Designing a minibinder for a PEP/pyruvate-binding domain

The surface this binder covers has two parts: a groove between beta strands, and a mostly hydrophobic ridge where a helix runs out into a proline-rich loop. Both belong to the target, a PEP/pyruvate-binding domain-containing protein from Actinomycetes. All structures and binding effects here are computed rather than measured, so they may be mistaken.

Target sequence: MPSIRWFSQLGLADVPFAGGKGANLGELTQGGFPVPPGFVISAGAYRASLREAGVEAELNQVLAESTELVDDQTRLTSACTQLRQLVHQAGMSAGVRGELDKAYSELDHGLRVAVRSSATAEDAPGISFAGVNESFTNVTGSDELATRVVDCWASLFSPRRRRGERHRDRRQHQRGSRARPR

Starting binder, 73 residues: MISVFNYPREDLDEDLLASLGVEVLDVEDDDDVRRITVVKRHDGKTFHAILIIYRDPDDDRYVDVDFELISLR

A model of the two together, with the target as the first chain:
């Protein structure tokens, strides 16, 4: 099953694959709005990458332990750090990387891209949050792109959220070569 | 779920929007972001959306562009 679909291939029927945001961008693209060309990478790509690296069991164990730490911020922060480290250790599977490289090569040469997270609570049960909308701008080249995608996956485990307090969307963009804390 | 897209600034002026049938209803400017509320009819559907333009403080030739779909009828 392909892990990537272009906005031009998406509509409101594709919310399960693309999320509400991706489906809306698909509809807008098909409606002739000047949506920058782009594509969605599914949560399945993230899960496949964890499995292929052999870290899924350890990640699930740390997640299960973290649900018992909801009232201990120091240990919860440490668990989130562990989770982000596991995601970075896993990186991106060769299969997903190949799909990403192909999609990226279909964009015009020399274009800069933005990488945006749209992770859902389903991807991290037991961690209460709503604001994992990380964005990296001015990303260029397939290696940096793959790195930023993994960074977006890791941002699912941000230590600044157990309740999902609504401070998000004040600073939705960050520079593409560096993630900035908010 | 992860989304990737990109954009140069000069493709988003008001003349382009008008040529695409996009009608501007409201503009809200902030220090770092402009929000343009728009409507368009296409193939029997009416789109209400917000075009969101983020300034790049390091390079004014480019912007980051996002859309919010308010409704589609």
């Amino acid at each position: 099953m392909p892990s990537i679909r272009w906005f031009s291939q998406l509509g409101l029927a594709d919310v399960p694959f693309a999320g509400g945001k991706g489906a809306n961008l698909g509809e807008l693209t098909q409606g002739g709005f000047p949506v920058p060309p782009g594509f969605v990478i599914s949560a399945g790509a993230y899960r496949a990458s964890l499995r292929e690296a052999g870290v899924e069991a350890e990640l699930n164990q740390v997640l299960a332990e973290s649900t018992e730490l909801v009232d201990d911020q120091t240990r919860l922060t440490s668990a989130c750090t562990q989770l982000r480290q596991l995601v970075h250790q896993a990186g991106m599977s060769a299969g997903v990387r190949g799909e990403l490289d192909k999609a990226y090569s279909e964009l015009d040469h020399g274009l800069r891209v933005a990488v945006r997270s749209s992770a859902t609570a389903e991807d991290a049960p037991g961690i209460s949050f709503a604001g994992v909308n990380e964005s990296f701008t001015n990303v260029t080249g397939s290696d940096e792109l793959a790195t930023r995608v993994v960074d977006c996956w890791a941002s699912l485990f941000s230590p600044r959220r157990r309740r999902g307090e609504r401070h998000r969307d004040r600073r939705q963009h960050q520079r593409g070569s560096r993630a900035r804390p908010r | 779920m992860i989304s990737v897209f990109n954009y140069p600034r000069e493709d988003l002026d008001e003349d382009l929007l008008a040529s695409l049938g996009v009608e501007v209803l409201d503009v809200e400017d902030d220090d770092d972001v402009r929000r343009i509320t728009v409507v368009k009819r296409h193939d029997g559907k009416t789109f209400h959306a917000i075009l969101i333009i983020y300034r790049d403080p390091d390079d004014d030739r480019y912007v980051d562009v996002d859309f919010e779909l308010i409704s589609l009828r």

The binder lays its first strand in the groove, pairing backbone to backbone with the target, while its later strands and a helix cover the ridge. Each mutant is compared with the parent, meaning the best design so far.

The first mutant is K40Y. Binder Lys40 hydrogen bonds to the backbone of target Gly31 and Gly32 and rests against Phe33. The mutant is far inferior by the score. Tyrosine still meets Phe33, but the hydrogen bonds disappear and the binder shifts. A flexible amine probably suits the exposed carbonyls at this helix end better than a rigid ring does.

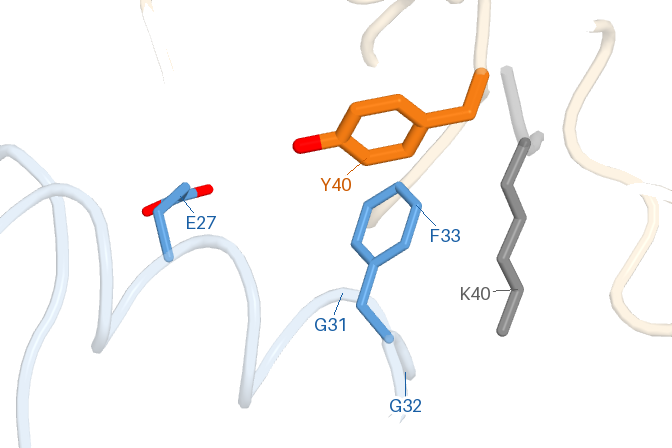
K40Y beside target Gly31, Gly32 and Phe33, with the old side chain gray, the new one orange and target residues blue. The close-ups each come from a single predicted structure, whose polar contacts are dashed; the text follows the consensus of the predictions, so the two can differ.

A49L enlarges a fourth-strand alanine that only grazes target Leu28 and Phe33. By the score, it is far inferior to the parent. Leucine reaches both residues, but binder Leu17 and Phe67 lose target Pro34, and binder Val65 loses Pro36. The added bulk may prop the binder away from the loop.

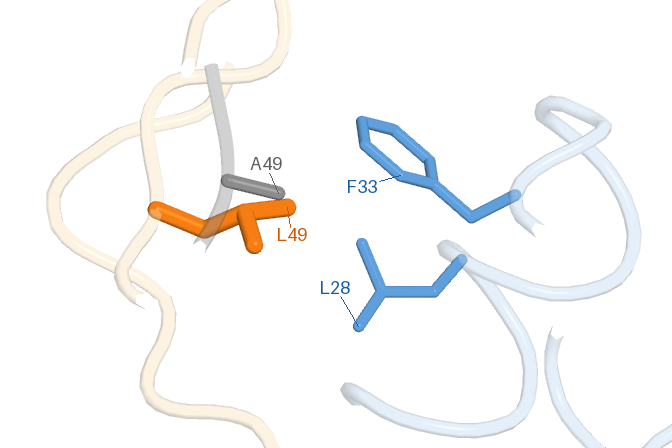
A49L with target Leu28 and Phe33.

Y54A and L69S come together. Binder Tyr54 has no lasting contact with the target, while Leu69 lies against Asn24 and Leu28 on the target helix. This mutant is far inferior by the score. Neither new residue holds a contact, the binder moves, and its Leu72 leaves target Glu27. Lost leucine packing is a plausible cause, though removing the tyrosine could also disturb the binder's fold.

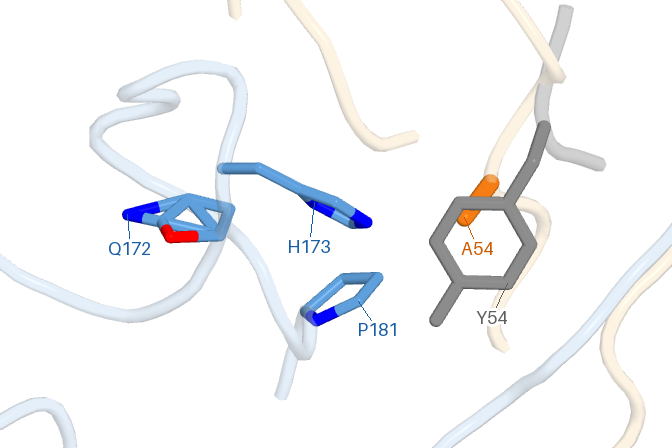
Y54A with target Gln172, His173 and Pro181.

S3T adds a methyl group to a first-strand serine whose backbone pairs with target Arg116. The mutant is superior by the score and becomes the parent. Threonine keeps the pairing and touches target Phe7, while binder Asn6 trades target Leu111 for His109. Threonine's preference for beta strands may help in this setting.

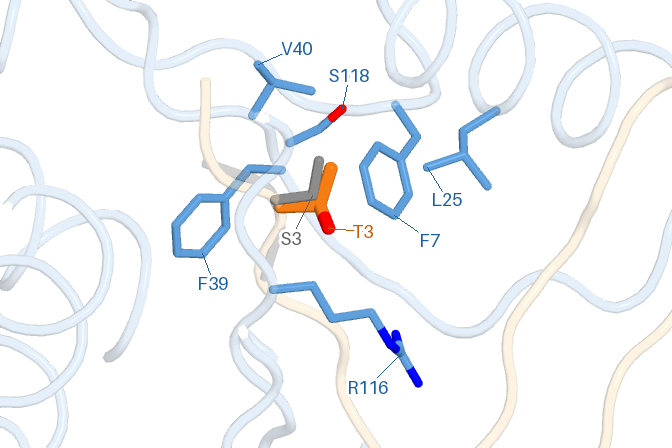
S3T among target Phe7, Leu25 and Arg116.

The next mutant combines Y7Q and D56E. In the current parent, Tyr7 lies along target Arg112, Val113 and Ala114, with hydrogen bonds to His109 and Asn138, and binder Asp56 just brushes target Arg178. The pair is superior by the score, and both substitutions are carried forward with S3T. Gln7 keeps the packing and the Asn138 bond, reaches Thr137 and pairs its backbone with Arg112. As the binder shifts, its Phe5 settles against target Pro36, Ala114 and Arg116. A slimmer residue at position 7 may let the strand pairing extend, although this mutant alone cannot separate the two substitutions.

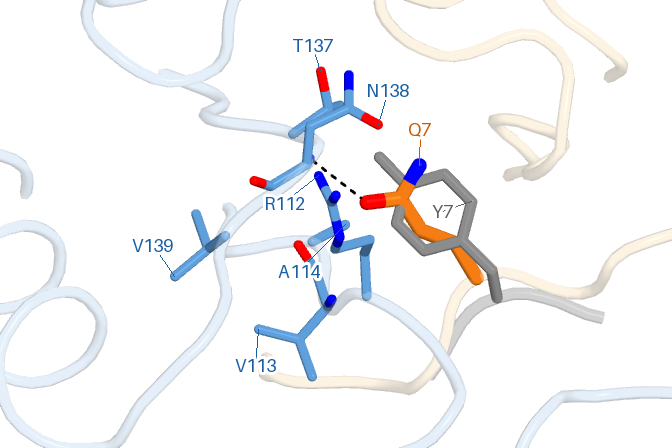
Y7Q alongside target Arg112, Thr137 and Asn138.

K40Y is now made in this parent, where Lys40 still bonds to target Gly31 and Gly32 and touches Phe33. It is again far inferior by the score. The ring contacts Leu28 and Phe33, and binder Lys45 gains a salt bridge to target Glu27. However, both glycine bonds go, as does the bond from binder His42 to target Gln30. The new contacts apparently cannot replace those at the helix end.

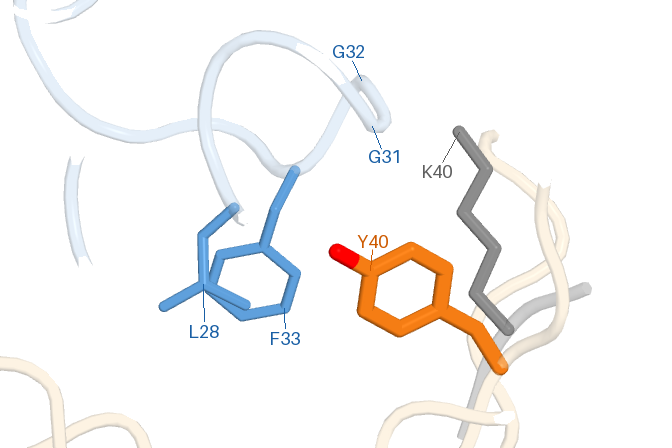
K40Y with target Leu28, Gly31, Gly32 and Phe33.

A49S and L51T put hydroxyl groups on the fourth strand. Binder Ala49 sits at the fringe of target Leu28 and Phe33, and Leu51 skims Phe33. The mutant is inferior by the score. Ser49 remains marginal and Thr51 makes no steady contact. Polar groups probably fit poorly beside this greasy patch, though either substitution could be responsible.

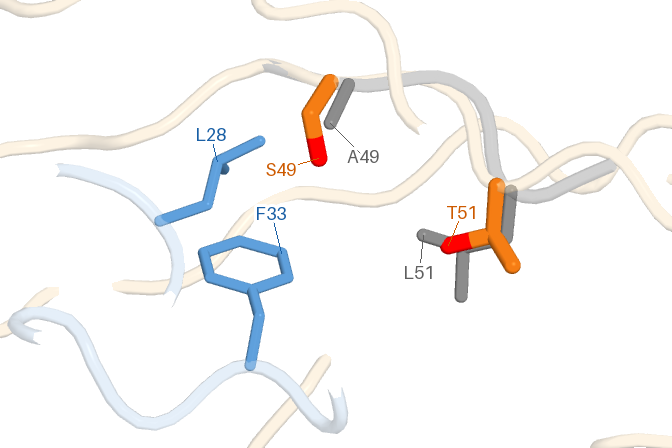
A49S and L51T near target Leu28 and Phe33.

F47L replaces a binder ring that spans target Glu27, Leu28, Gly31 and Phe33. The result is inferior by the score. Leucine reaches only Gly31 and Phe33, and binder Lys40 loses its hydrogen bonds to the glycines. The broad ring seems both to cover the helix and to help keep the lysine in position.

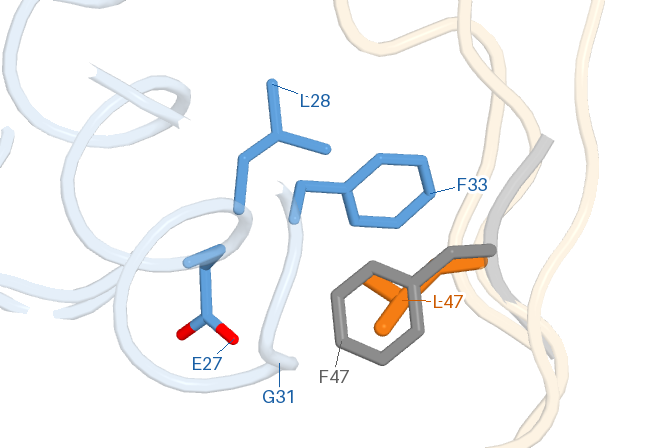
F47L against target Glu27, Leu28, Gly31 and Phe33.

V4E changes a binder valine that pairs with the backbone of target Phe39 and nestles among Phe39, Val115 and Leu145. This mutant is inferior by the score. The strand slips along the groove, so that Glu4 pairs with target Pro37 and touches Leu107, while binder Ile2 moves from Ile41 to Phe39. The slip probably avoids burying a charge in a hydrophobic pocket.

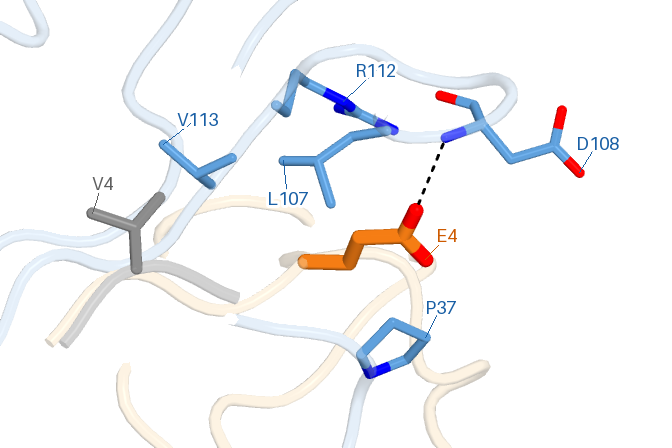
V4E, with the old binder laid onto the new pose, near target Pro37 and Leu107.

D59Y alters a binder loop residue in only glancing contact with target Asn138. The mutant is level with the parent by the score and is not kept. Tyrosine merely brushes target Arg175, which suggests that this position is too peripheral to matter much.

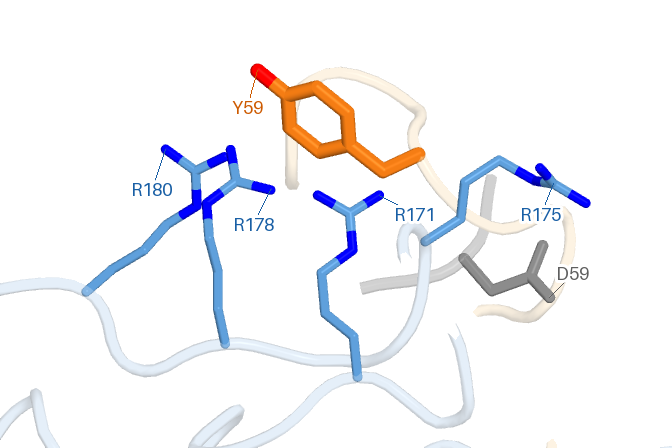
D59Y, with the old binder laid onto the new pose, near target Arg171, Arg175 and Arg178.

N6P is paired with Y54F. Binder Asn6 hydrogen bonds to the backbones of target Pro37 and Asp108 and touches Leu107 and Leu111, while Tyr54 now grazes target Arg116. By the score the mutant is comparable, so the parent stays. Proline gives up those bonds but lies against Pro36, Pro37 and Leu107, and Phe54 stays at the margin. New packing may offset the lost hydrogen bonds.

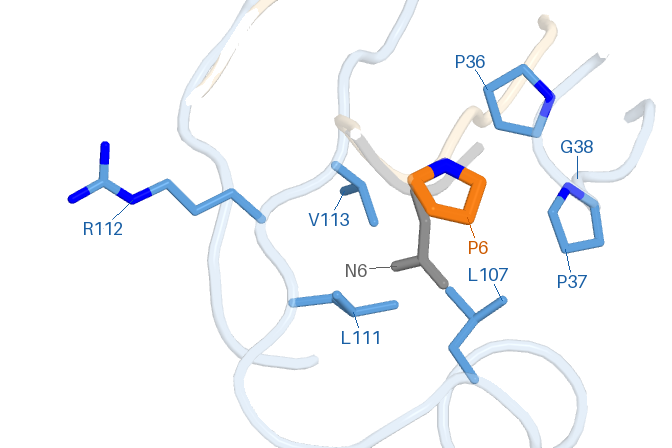
N6P among target Pro36, Pro37, Leu107 and Leu111.

K40V puts a short, branched side chain in place of the lysine that bonds to target Gly31 and Gly32 and leans on Phe33. It is far inferior by the score. Valine touches Leu28 and Gly31 without either bond, the pose changes, and binder Phe47 loses those same two residues. With both a large and a small replacement faring badly, the missing amine is the likely common cause.

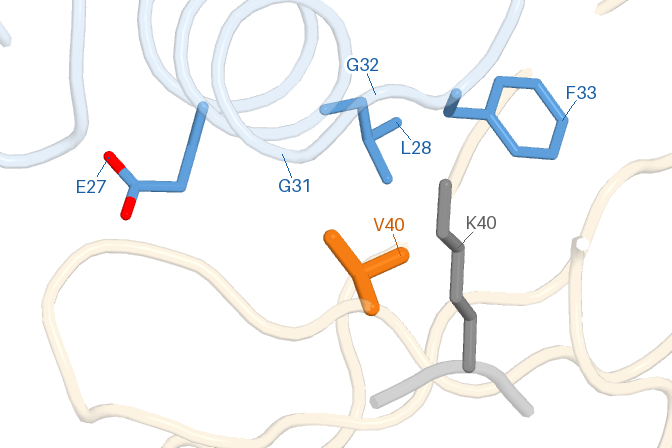
K40V beside target Leu28, Gly31, Gly32 and Phe33.

I2Q and V4Y change one face of the first strand. Binder Ile2 sits among target Ile41, Ser117, Val149, Cys152 and Trp153, and Val4 among Phe39, Val115 and Leu145. The double mutant is far inferior by the score. Both new residues leave these pockets: Gln2 pairs with target Ser118 and Tyr4 with Arg116, taking the former partners of binder Met1 and Thr3. The pockets seem to prefer compact hydrophobic groups, though each substitution's share is unknown.

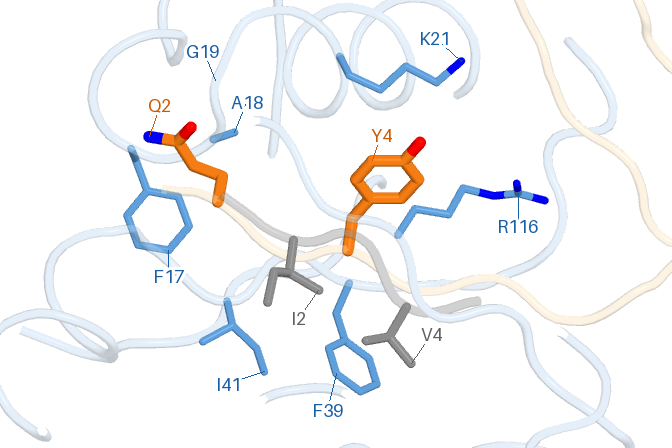
I2Q and V4Y with target Ala18, Lys21, Phe39, Ile41 and Arg116.

T3S and E56D restore two starting residues. Binder Thr3 touches target Phe7 and Leu25 and pairs with Arg116, while Glu56 hardly reaches target Gln174. The mutant is about equal by the score, and the parent is retained. Ser3 keeps Phe7 and the pairing, and Asp56 has no stable contact. Since this design differs from the start only by Y7Q, that substitution appears to explain the gain it shared with D56E, and the threonine methyl seems dispensable once Gln7 is present.

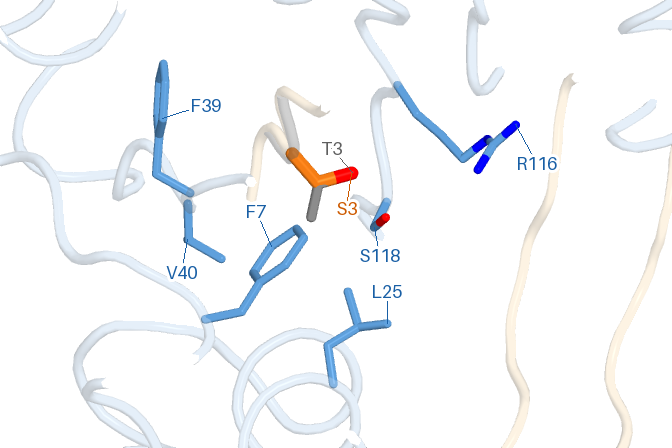
T3S with target Phe7, Leu25 and Arg116.

L17I and F67M both face the ridge. Binder Leu17 touches target Pro34, while Phe67 covers target Leu25, Pro34, Val35 and Pro36 and bonds through its backbone to Lys21. The mutant is inferior by the score. Ile17 loses its contact, and Met67 keeps the Lys21 bond but covers only Pro34 and Val35. Thinner hydrophobic coverage, from either substitution or both, is the likely cost.

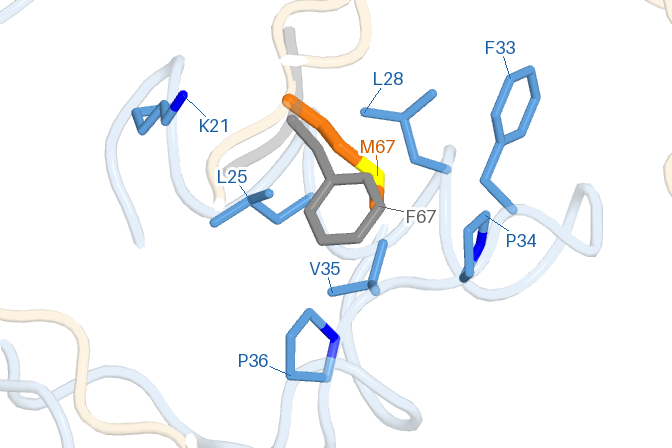
F67M over target Leu25, Pro34, Val35 and Pro36.

F5Y adds a hydroxyl to a binder residue that contacts target Phe7, Pro36 and Arg116 and pairs with Ala114. The mutant is on a par with the parent by the score and is not adopted. Tyrosine preserves these contacts and adds a hydrogen bond to Arg116, which may do little more than replace bonds to water.

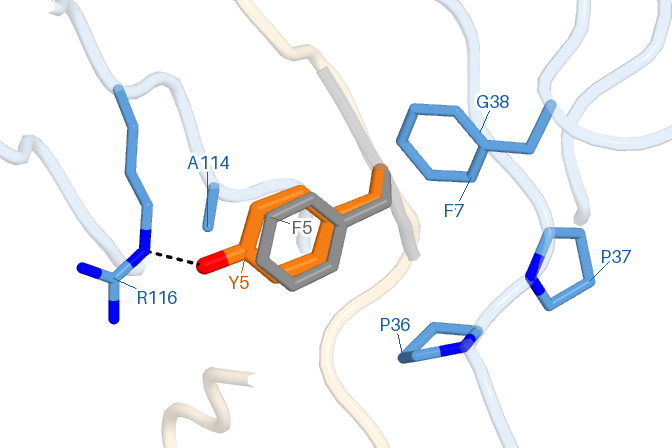
F5Y among target Phe7, Pro36, Ala114 and Arg116.

Q7M comes with E56D. Binder Gln7 pairs with target Arg112, lies against Val113, Ala114 and Thr137, and bonds to the Asn138 backbone, while Glu56 skims target Gln174. The mutant is roughly equivalent by the score, leaving the parent in place. Methionine keeps the pairing and packing but touches Asn138 without a hydrogen bond, and Asp56 makes no lasting contact. A flexible shape at position 7 therefore seems to matter more than glutamine's amide.

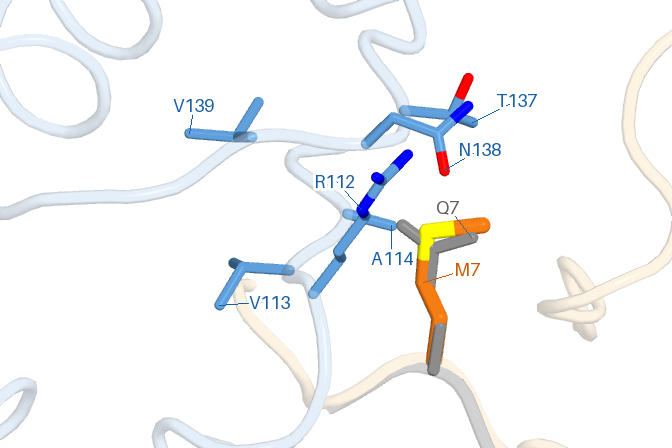
Q7M alongside target Arg112, Val113, Thr137 and Asn138.

The best design overall carries S3T, Y7Q and D56E. It is far superior to the start by the score, and its interface is predicted with confidence.

Final sequence: MITVFNQPREDLDEDLLASLGVEVLDVEDDDDVRRITVVKRHDGKTFHAILIIYREPDDDRYVDVDFELISLR

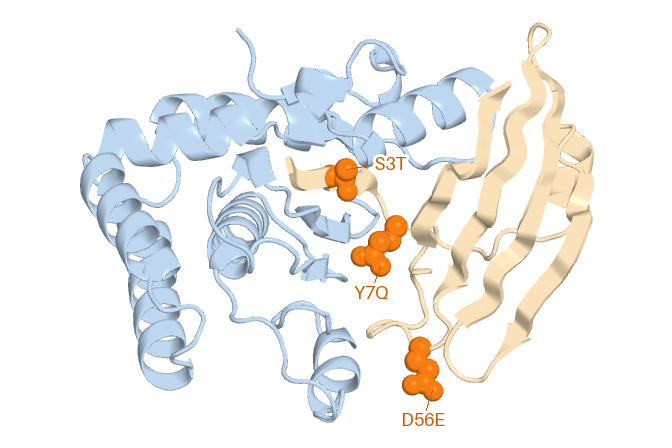
The whole final complex, with the target pale blue, the binder pale orange and the side chains from S3T, Y7Q and D56E as orange spheres.

In the groove, the predictions favor a binder strand that pairs with the target on both edges. Ile2 and Val4 supply compact hydrophobic side chains for the pockets, position 5 takes phenylalanine or tyrosine, and position 7 does best with a flexible residue such as glutamine or methionine. With Gln7 present, either serine or threonine serves at position 3. The loop substitutions at 56 and 59 make little apparent difference.

On the ridge, the predictions favor binder Lys40 for its hydrogen bonds to the helix end, Phe47 for its broad ring, and a small alanine at 49. Paired substitutions also suggest keeping Leu17, Phe67 and Leu69. The things to avoid are charge in the groove's pockets, probably polar or oversized groups there too, extra bulk at 49, thinner hydrophobic cover on the ridge, and trading the lysine's hydrogen bonds for more packing.